A site made of loops and neighbouring strands, with charged side chains set among glycines, asks a binder to replace surface water while fitting closely against backbone. Here that site belonged to a CDGSH-type zinc finger domain-containing protein from Bacteroidota, and the binder was an antibody Fv.

Target sequence: MSKTKLTINDNGSVKIEGDFEIVDKQGNAYGLQGRTVLSICRCGLSNNKPFCDGSHRGHFEHEAVAFDLPPKKV

Starting Fv: VH: QVQLQQWGAGLLKPSETLSLTCAVYGGSSSKYYWSWIRQPPGKGLEWIGEITRNGNTNYNPSLKSRVTMSVDTSKNQFSLKVSSVTAADTAVYFCARFNYKITALDVWGKGTTVTVSS VL: QSVLTQPPSASGTPGQRVSISCSGSSSNIEFSIVWWYQQLPGTAPKLLIFKNDQRPSGVPDRFSGSKSGTSASLAISGLRSEDEADYYCAAFDVNDESEVFGTGTKVTVL

This is the structural model for those sequences.
């Protein structure tokens, strides 16, 4: 089984690649129609929320550099 | 009115690095993206990439191993470098403004012809 | 890399309506924004349509854009001799994080 990969793009979307399900807050699944690559909006401006439509360009700035989260407490 | 003026070396040998500069006149906004697009002779347009005023870049996946863009905010200029050029890189190169208010490339430079000789 | 497919040419007589198709995919035309550009011979492209169907100031209303599914269309009504140019569609591909252009259509006024 391939691991699902989430890529945080600078100034842009979260790209999701792999075998995954997307659900709303009630747990109902979005119909992905067999797609294994999708992009999720981070800017709030998409006309196809929650999916990216490129509206972030020029509106949203973030340099995404990976870091370690704090250790879990025992 | 915003105008883009571009320049750079027009004749290169294979394996050299293409280097072009575009200057912005008549206005500036920290929120614009700046783009490079090229057009081989008699062919269509190809998007090369874009850069924000703060230096964040997004490149065409097919070119990104050879492309570097930079911005000099003190001079209101942005630049394109393409390494290891071949005859396939012969084209007219345009700089353009991506206007966030309309989500479009709304102002274009006049183009710089780059020829890669044999 | 993805490319949007257009007919290589289209023609009409003055006053006629010409339509140019643009075929893409769900990750570009269907999911994202479509643009159209006009390129007169020897010049840089000029923005003609943005946000699928919007015209910038100074573009006559005889130019109109639309999209449906993975396809987009530019219509030129009341064709004039000055409309003789190359026309390119474009869209942002949300999976590739890349703007992609159409193959271009040469419009000839007969």
């Amino acid at each position: 089984m391939s691991k699902t990969k989430l890529t945080i793009n600078d100034n842009g979307s979260v790209k999701i690649e792999g075998d995954f399900e997307i659900v709303d807050k009630q747990g109902n699944a979005y119909g992905l129609q067999g797609r294994t690559v999708l992009s999720i909006c981070r800017c709030g401006l998409s006309n196809n929320k929650p999916f990216c439509d490129g509206s972030h360009r020029g509106h949203f700035e973030h340099e995404a550099v990976a870091f370690d989260l704090p250790p879990k407490k025992v | 009115q915003v105008q883009l003026q571009q320049w750079g070396a027009g004749l290169l040998k294979p394996s050299e690095t293409l280097s072009l500069t575009c200057a912005v006149y008549g206005g500036s906004s920290s929120k614009y993206y700046w783009s490079w697009i090229r057009q081989p002779p008699g062919k269509g347009l190809e998007w090369i990439g874009e850069i924000t005023r703060n230096g964040n870049t997004n490149y065409n996946p097919s070119l990104k191993s050879r492309v570097t863009m930079s911005v000099d905010t003190s001079k209101n200029q942005f630049s394109l470098k393409v390494s290891s050029v071949t005859a396939a890189d012969t084209a007219v190169y345009f700089c353009a403004r991506f206007n966030y208010k309309i989500t479009a490339l709304d102002v274009w430079g006049k183009g710089t012809t780059v020829t890669v000789s044999s | 890399q993805s490319v949007l497919t257009q007919p290589p040419s289209a023609s009409g007589t003055p006053g006629q309506r010409v339509s140019i198709s643009c075929s893409g995919s769900s990750s570009n035309i269907e999911f994202s924004i479509v643009w159209w550009y006009q390129q007169l011979p020897g010049t840089a492209p000029k923005l003609l349509i943005f946000k699928n169907d919007q015209r910038p100031s100074g573009v006559p209303d005889r130019f109109s854009g639309s999209k449906s599914g993975t396809s987009a269309s530019l219509a030129i009504s009341g064709l004039r001799s000055e409309d003789e140019a190359d026309y390119y569609c474009a869209a942002f591909d949300v999976n590739d994080e890349s703007e992609v252009f159409g193959t271009g259509t040469k419009v000839t006024v007969l």

All structures and effects described here were predicted by a model, and real binding may differ. Antibody residues are marked HC or LC for the heavy or light chain and numbered sequentially along each, while unmarked residues belong to the target.

The first candidate, HC T103L in CDR-H3, showed better predicted binding. Threonine had only grazed G54, whereas leucine packed against S55, suggesting that a longer, nonpolar side chain reached this loop more effectively. LC S32 also gained a hydrogen bond to the D53 backbone, and LC E97 switched a hydrogen bond from N9 to H56. This became the parent sequence, the best design so far and the basis for further substitution.

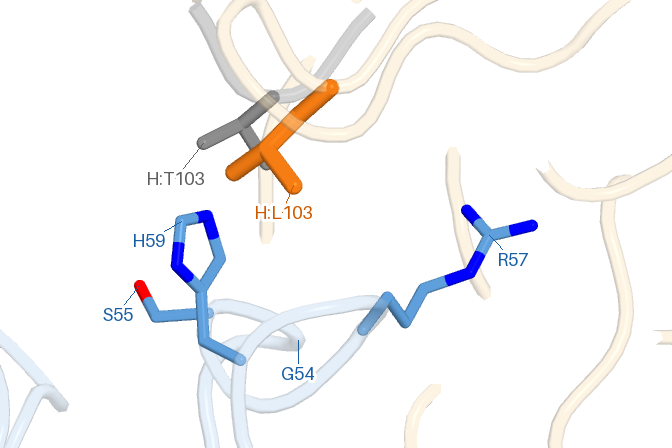
HC T103L, with the old side chain in gray, the new one in orange, and target G54, S55, R57 and H59 in blue. Only one of the repeated predictions is pictured each time, with dashes for its possible hydrogen bonds; the text goes by what most predictions agree on, which may be fewer bonds.

Predicted affinity for HC T52N, in CDR-H2, improved. Threonine had made no steady contact and asparagine merely brushed N11, which explained little. The benefit may have been indirect, since HC K31 now packed against G58 and LC F31 against F51. The substitution was kept.

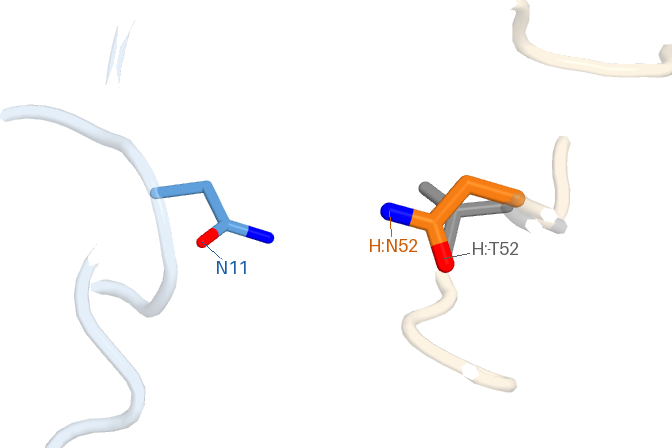
HC T52N beside target N11.

With HC N54R and HC N56S together, modelled binding moved upward. In CDR-H2, HC N54 had lacked a steady partner, but the long, positive arginine formed a salt bridge with E61. HC S56 preserved the hydrogen bond to N11, while HC L103 lost its packing on S55. The salt bridge was a plausible cause, though neither substitution was tried alone. Both entered the parent sequence.

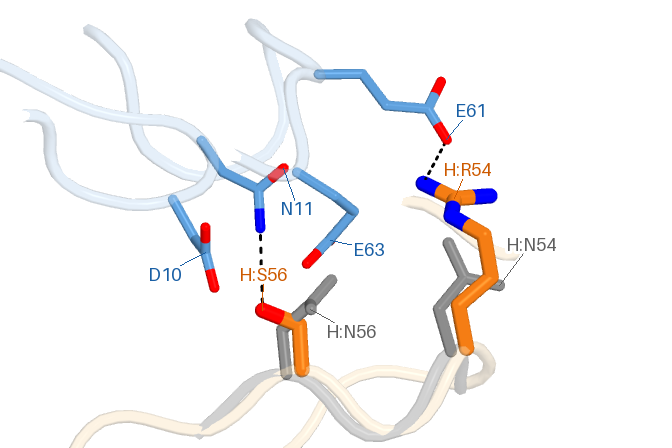
HC N54R and HC N56S with target D10, N11, E61 and E63.

In silico, LC F92K lowered affinity sharply. The CDR-L3 phenylalanine had rested against G54, H56 and R57. With lysine, the model could not place the antibody reliably, so no new contacts could be read. Trading a broad ring for a positive charge near R57 was probably unfavorable, and phenylalanine stayed.

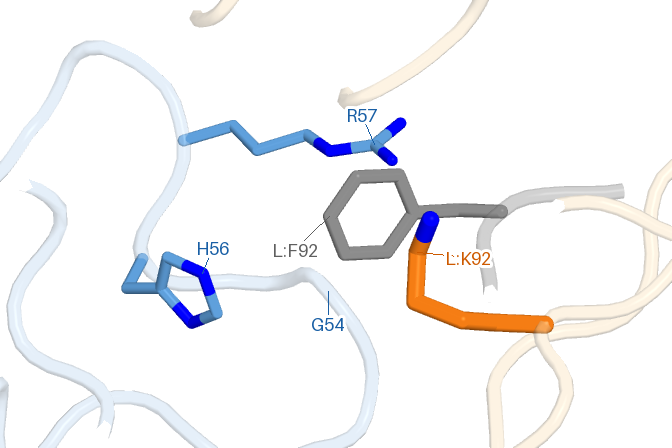
LC F92K with target G54, H56 and R57.

The candidate combining HC Y33F in CDR-H1 and HC F98Y in CDR-H3 showed much poorer predicted binding. Removing the hydroxyl at HC 33 preserved a light touch on G58 but lost the one on N11. The ring at HC 98 still lay against R57 with a hydroxyl added, but HC L103 no longer did. Disturbed packing around R57 may have contributed, although neither substitution could be blamed separately. Both were dropped.

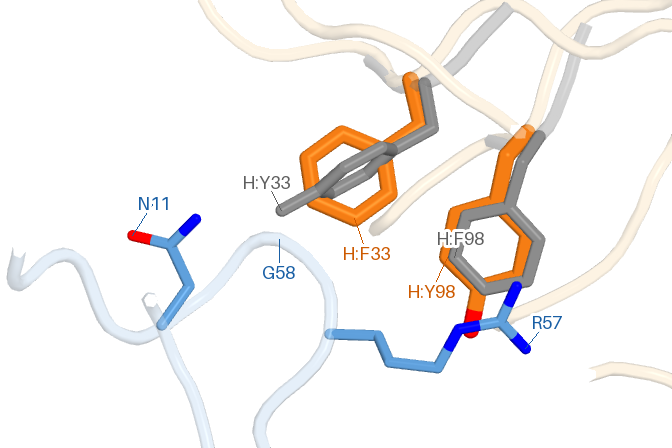
HC Y33F and HC F98Y with target N11, R57 and G58.

Computed affinity for HC L103Q with LC E97H was compromised. Glutamine replaced leucine's packing on R57 with a hydrogen bond to its backbone and packing on S55. In CDR-L3, histidine kept glutamate's hydrogen bond to S13, lost that to H56, and both bonded to and packed against N9. The new contacts apparently did not repay the old, and the parent sequence stood.

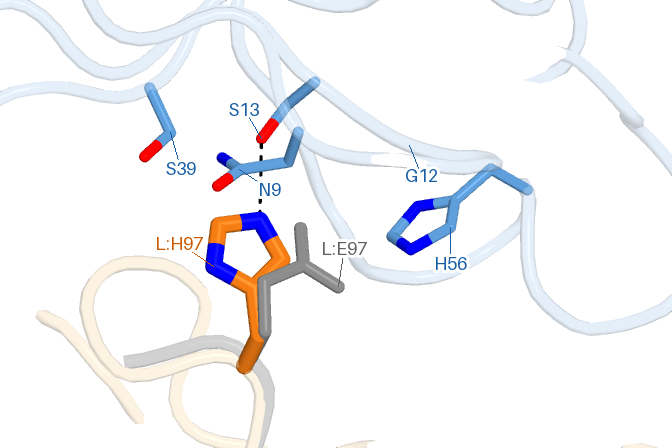
LC E97H with target N9, G12, S13, S39 and H56.

After HC Y33N and HC F98E, modelled binding fell far below that of the parent sequence. Asparagine retained only the faint contact with G58. Glutamate formed a salt bridge with R57, but the packing from HC F98 and HC L103 on that arginine disappeared. Charge pairing may have been a poor replacement for nonpolar cover, though losing HC Y33 could also have mattered. Neither substitution was kept.

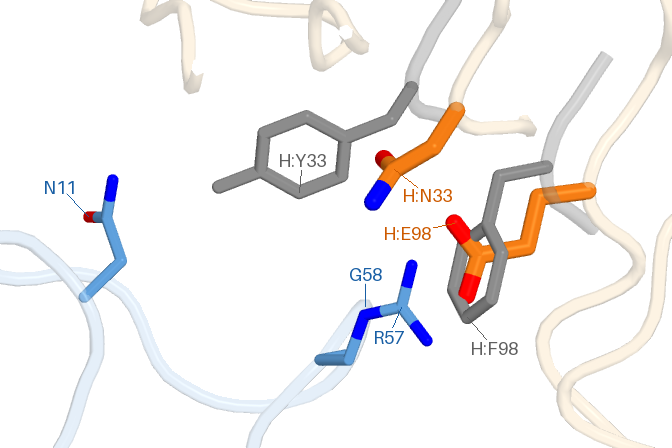
HC Y33N and HC F98E with target N11, R57 and G58.

LC S32N, in CDR-L1, was predicted to lower affinity greatly. Serine had hydrogen-bonded to the D53 backbone, whereas the asparagine candidate yielded no trustworthy bound arrangement and was set aside. The larger amide may not have fitted so near the target's main chain.

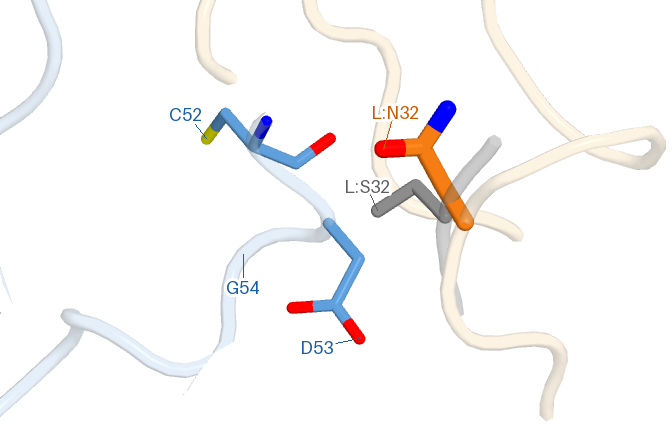
LC S32N with target C52, D53 and G54.

The LC S32G candidate showed better predicted binding. Glycine gave up serine's hydrogen bond and scarcely met D53, but neighbouring LC I33 gained a backbone-to-backbone hydrogen bond with that residue, and HC L103 regained its packing on S55. Removing the side chain probably let the main chains settle together, consistent with the asparagine result. Glycine was carried forward.

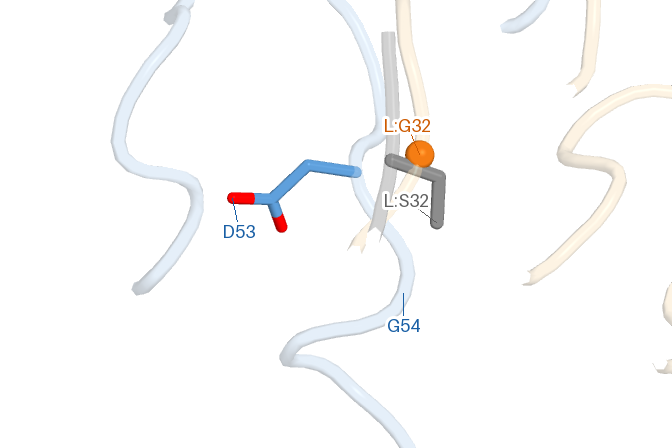
LC S32G with target D53 and G54.

Expected affinity for HC F98W was reduced. Tryptophan packed against R57 as phenylalanine had, and LC E97 gained packing on N9, but HC L103 lost its contact with R57. That loss had accompanied every replacement of HC F98, suggesting that phenylalanine best shared the arginine with leucine. The parent sequence was retained.

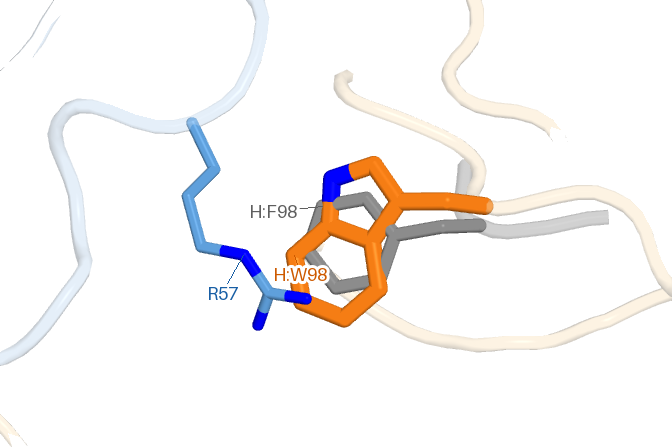
HC F98W beside target R57.

Per the model, LC G32S with LC I33L moved binding downward. The restored serine packed against D53, but leucine only skimmed it, lacking isoleucine's backbone hydrogen bond, and HC L103 came away from S55. This fitted the idea that a side chain at LC 32 hindered backbone pairing, although this candidate alone could not separate the substitutions. Both were discarded.

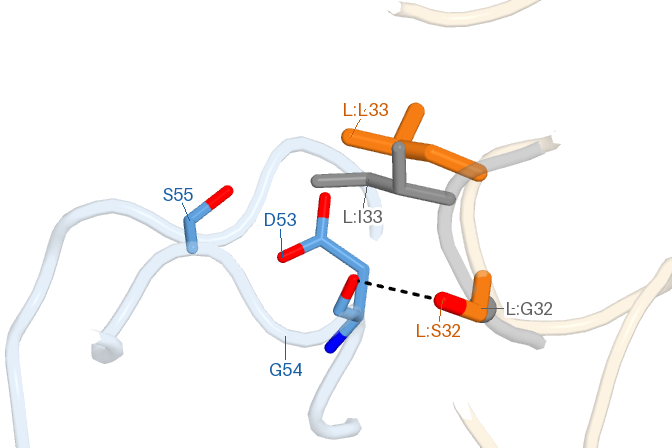
LC G32S and LC I33L with target D53, G54 and S55.

In silico, HC L103D lowered affinity. Leucine's packing on S55 and R57 gave way to glancing contacts with S55, R57 and H59, although HC Y33 gained packing on R57. Aspartate formed no salt bridge with the arginine, and was probably too short and too costly to strip of water. Leucine remained.

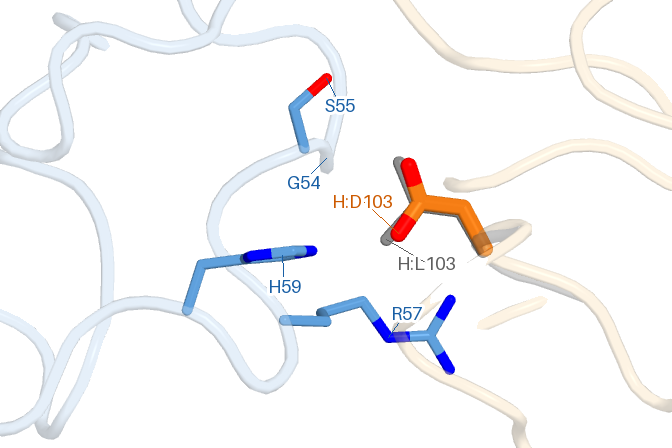
HC L103D with target G54, S55, R57 and H59.

The HC L103W candidate showed far poorer predicted binding. Tryptophan packed on S55 and H59 instead of S55 and R57. HC Y33 again moved onto R57, while LC I33 lost its backbone hydrogen bond with D53. The bulky ring may have shifted the target loop away from the light chain, and it was not adopted.

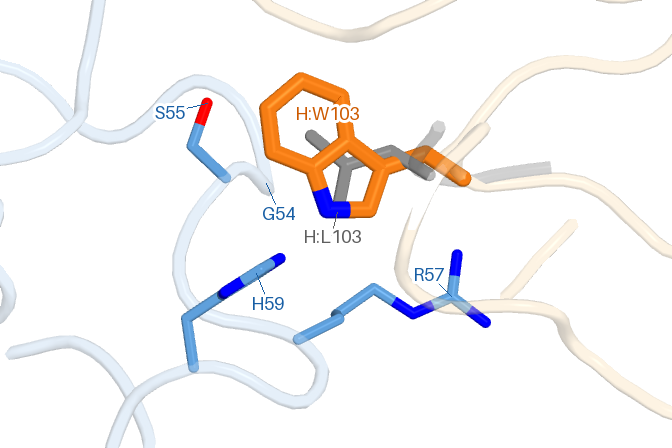
HC L103W with target G54, S55, R57 and H59.

Predicted affinity for LC I33L alone was essentially unaltered. Leucine kept the hydrogen bond with D53, as was reasonable for a contact made by main-chain atoms. The earlier paired loss therefore pointed toward LC G32S. The parent sequence kept isoleucine.

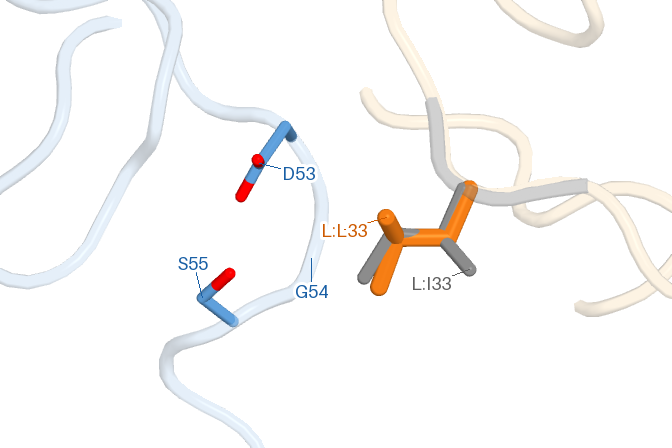
LC I33L with target D53, G54 and S55.

With LC S26Q and LC I33R, both in CDR-L1, modelled binding dropped steeply. Glutamine preserved serine's hydrogen bond to R35. Arginine replaced the main-chain pairing with a salt bridge to D53 and hydrogen bonds to the D53 backbone and S55. Meanwhile, LC E30 lost its salt bridge with R35, LC F31 its packing on F51, and HC L103 its packing on S55. Local gains seemed to have come at the expense of the wider fit, and the pair was rejected.

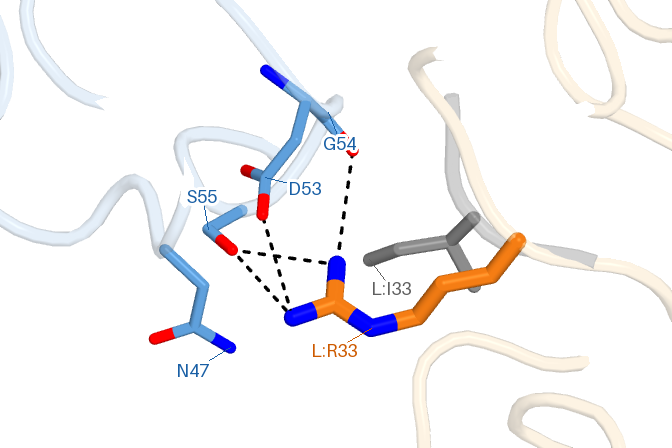
LC I33R with target N47, D53, G54 and S55.

The best design overall carried HC T52N, HC N54R, HC N56S, HC T103L and LC S32G. It was predicted to bind far better than the starting Fv, with a confidently modelled interface.

Final Fv: VH: QVQLQQWGAGLLKPSETLSLTCAVYGGSSSKYYWSWIRQPPGKGLEWIGEINRRGSTNYNPSLKSRVTMSVDTSKNQFSLKVSSVTAADTAVYFCARFNYKILALDVWGKGTTVTVSS VL: QSVLTQPPSASGTPGQRVSISCSGSSSNIEFGIVWWYQQLPGTAPKLLIFKNDQRPSGVPDRFSGSKSGTSASLAISGLRSEDEADYYCAAFDVNDESEVFGTGTKVTVL

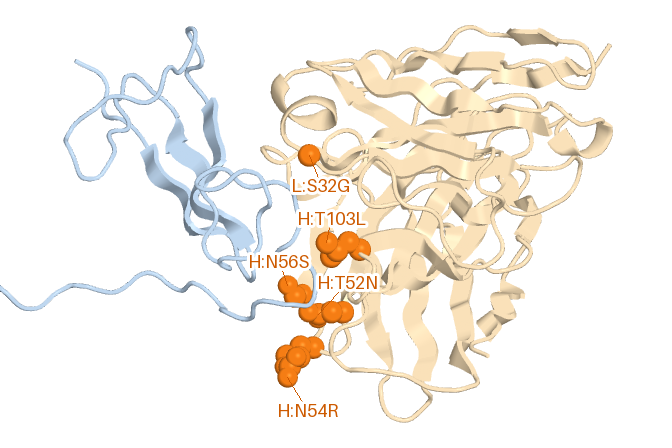
The final complex, with the target in pale blue, the binder in pale orange, and side chains that differ from the start as orange spheres.

The predictions favored surrounding R57 with both charge and nonpolar surface: carboxylates at HC 50 and LC 99, phenylalanines at HC 98 and LC 92, and leucine at HC 103. They also favored glycine at LC 32, with isoleucine or leucine at LC 33 pairing its backbone with D53. In CDR-H2, they preferred asparagine at HC 52, and arginine at HC 54 facing E61 together with serine at HC 56 facing N11.

Around this core, HC Y100 covered G58 and H59, LC E30 paired with R35, LC F31 lay against R35, L38 and F51, and LC V94 and LC N95 made backbone hydrogen bonds to the target's strands, though none of these was varied. HC Y33 and LC E97 were changed only in pairs, so the case for keeping them was less direct. The changes to avoid, on these predictions, were lysine at LC 92, a side chain at LC 32, polar or oversized residues at HC 103, replacement of HC F98, and new salt bridges bought at the cost of existing packing or backbone pairing.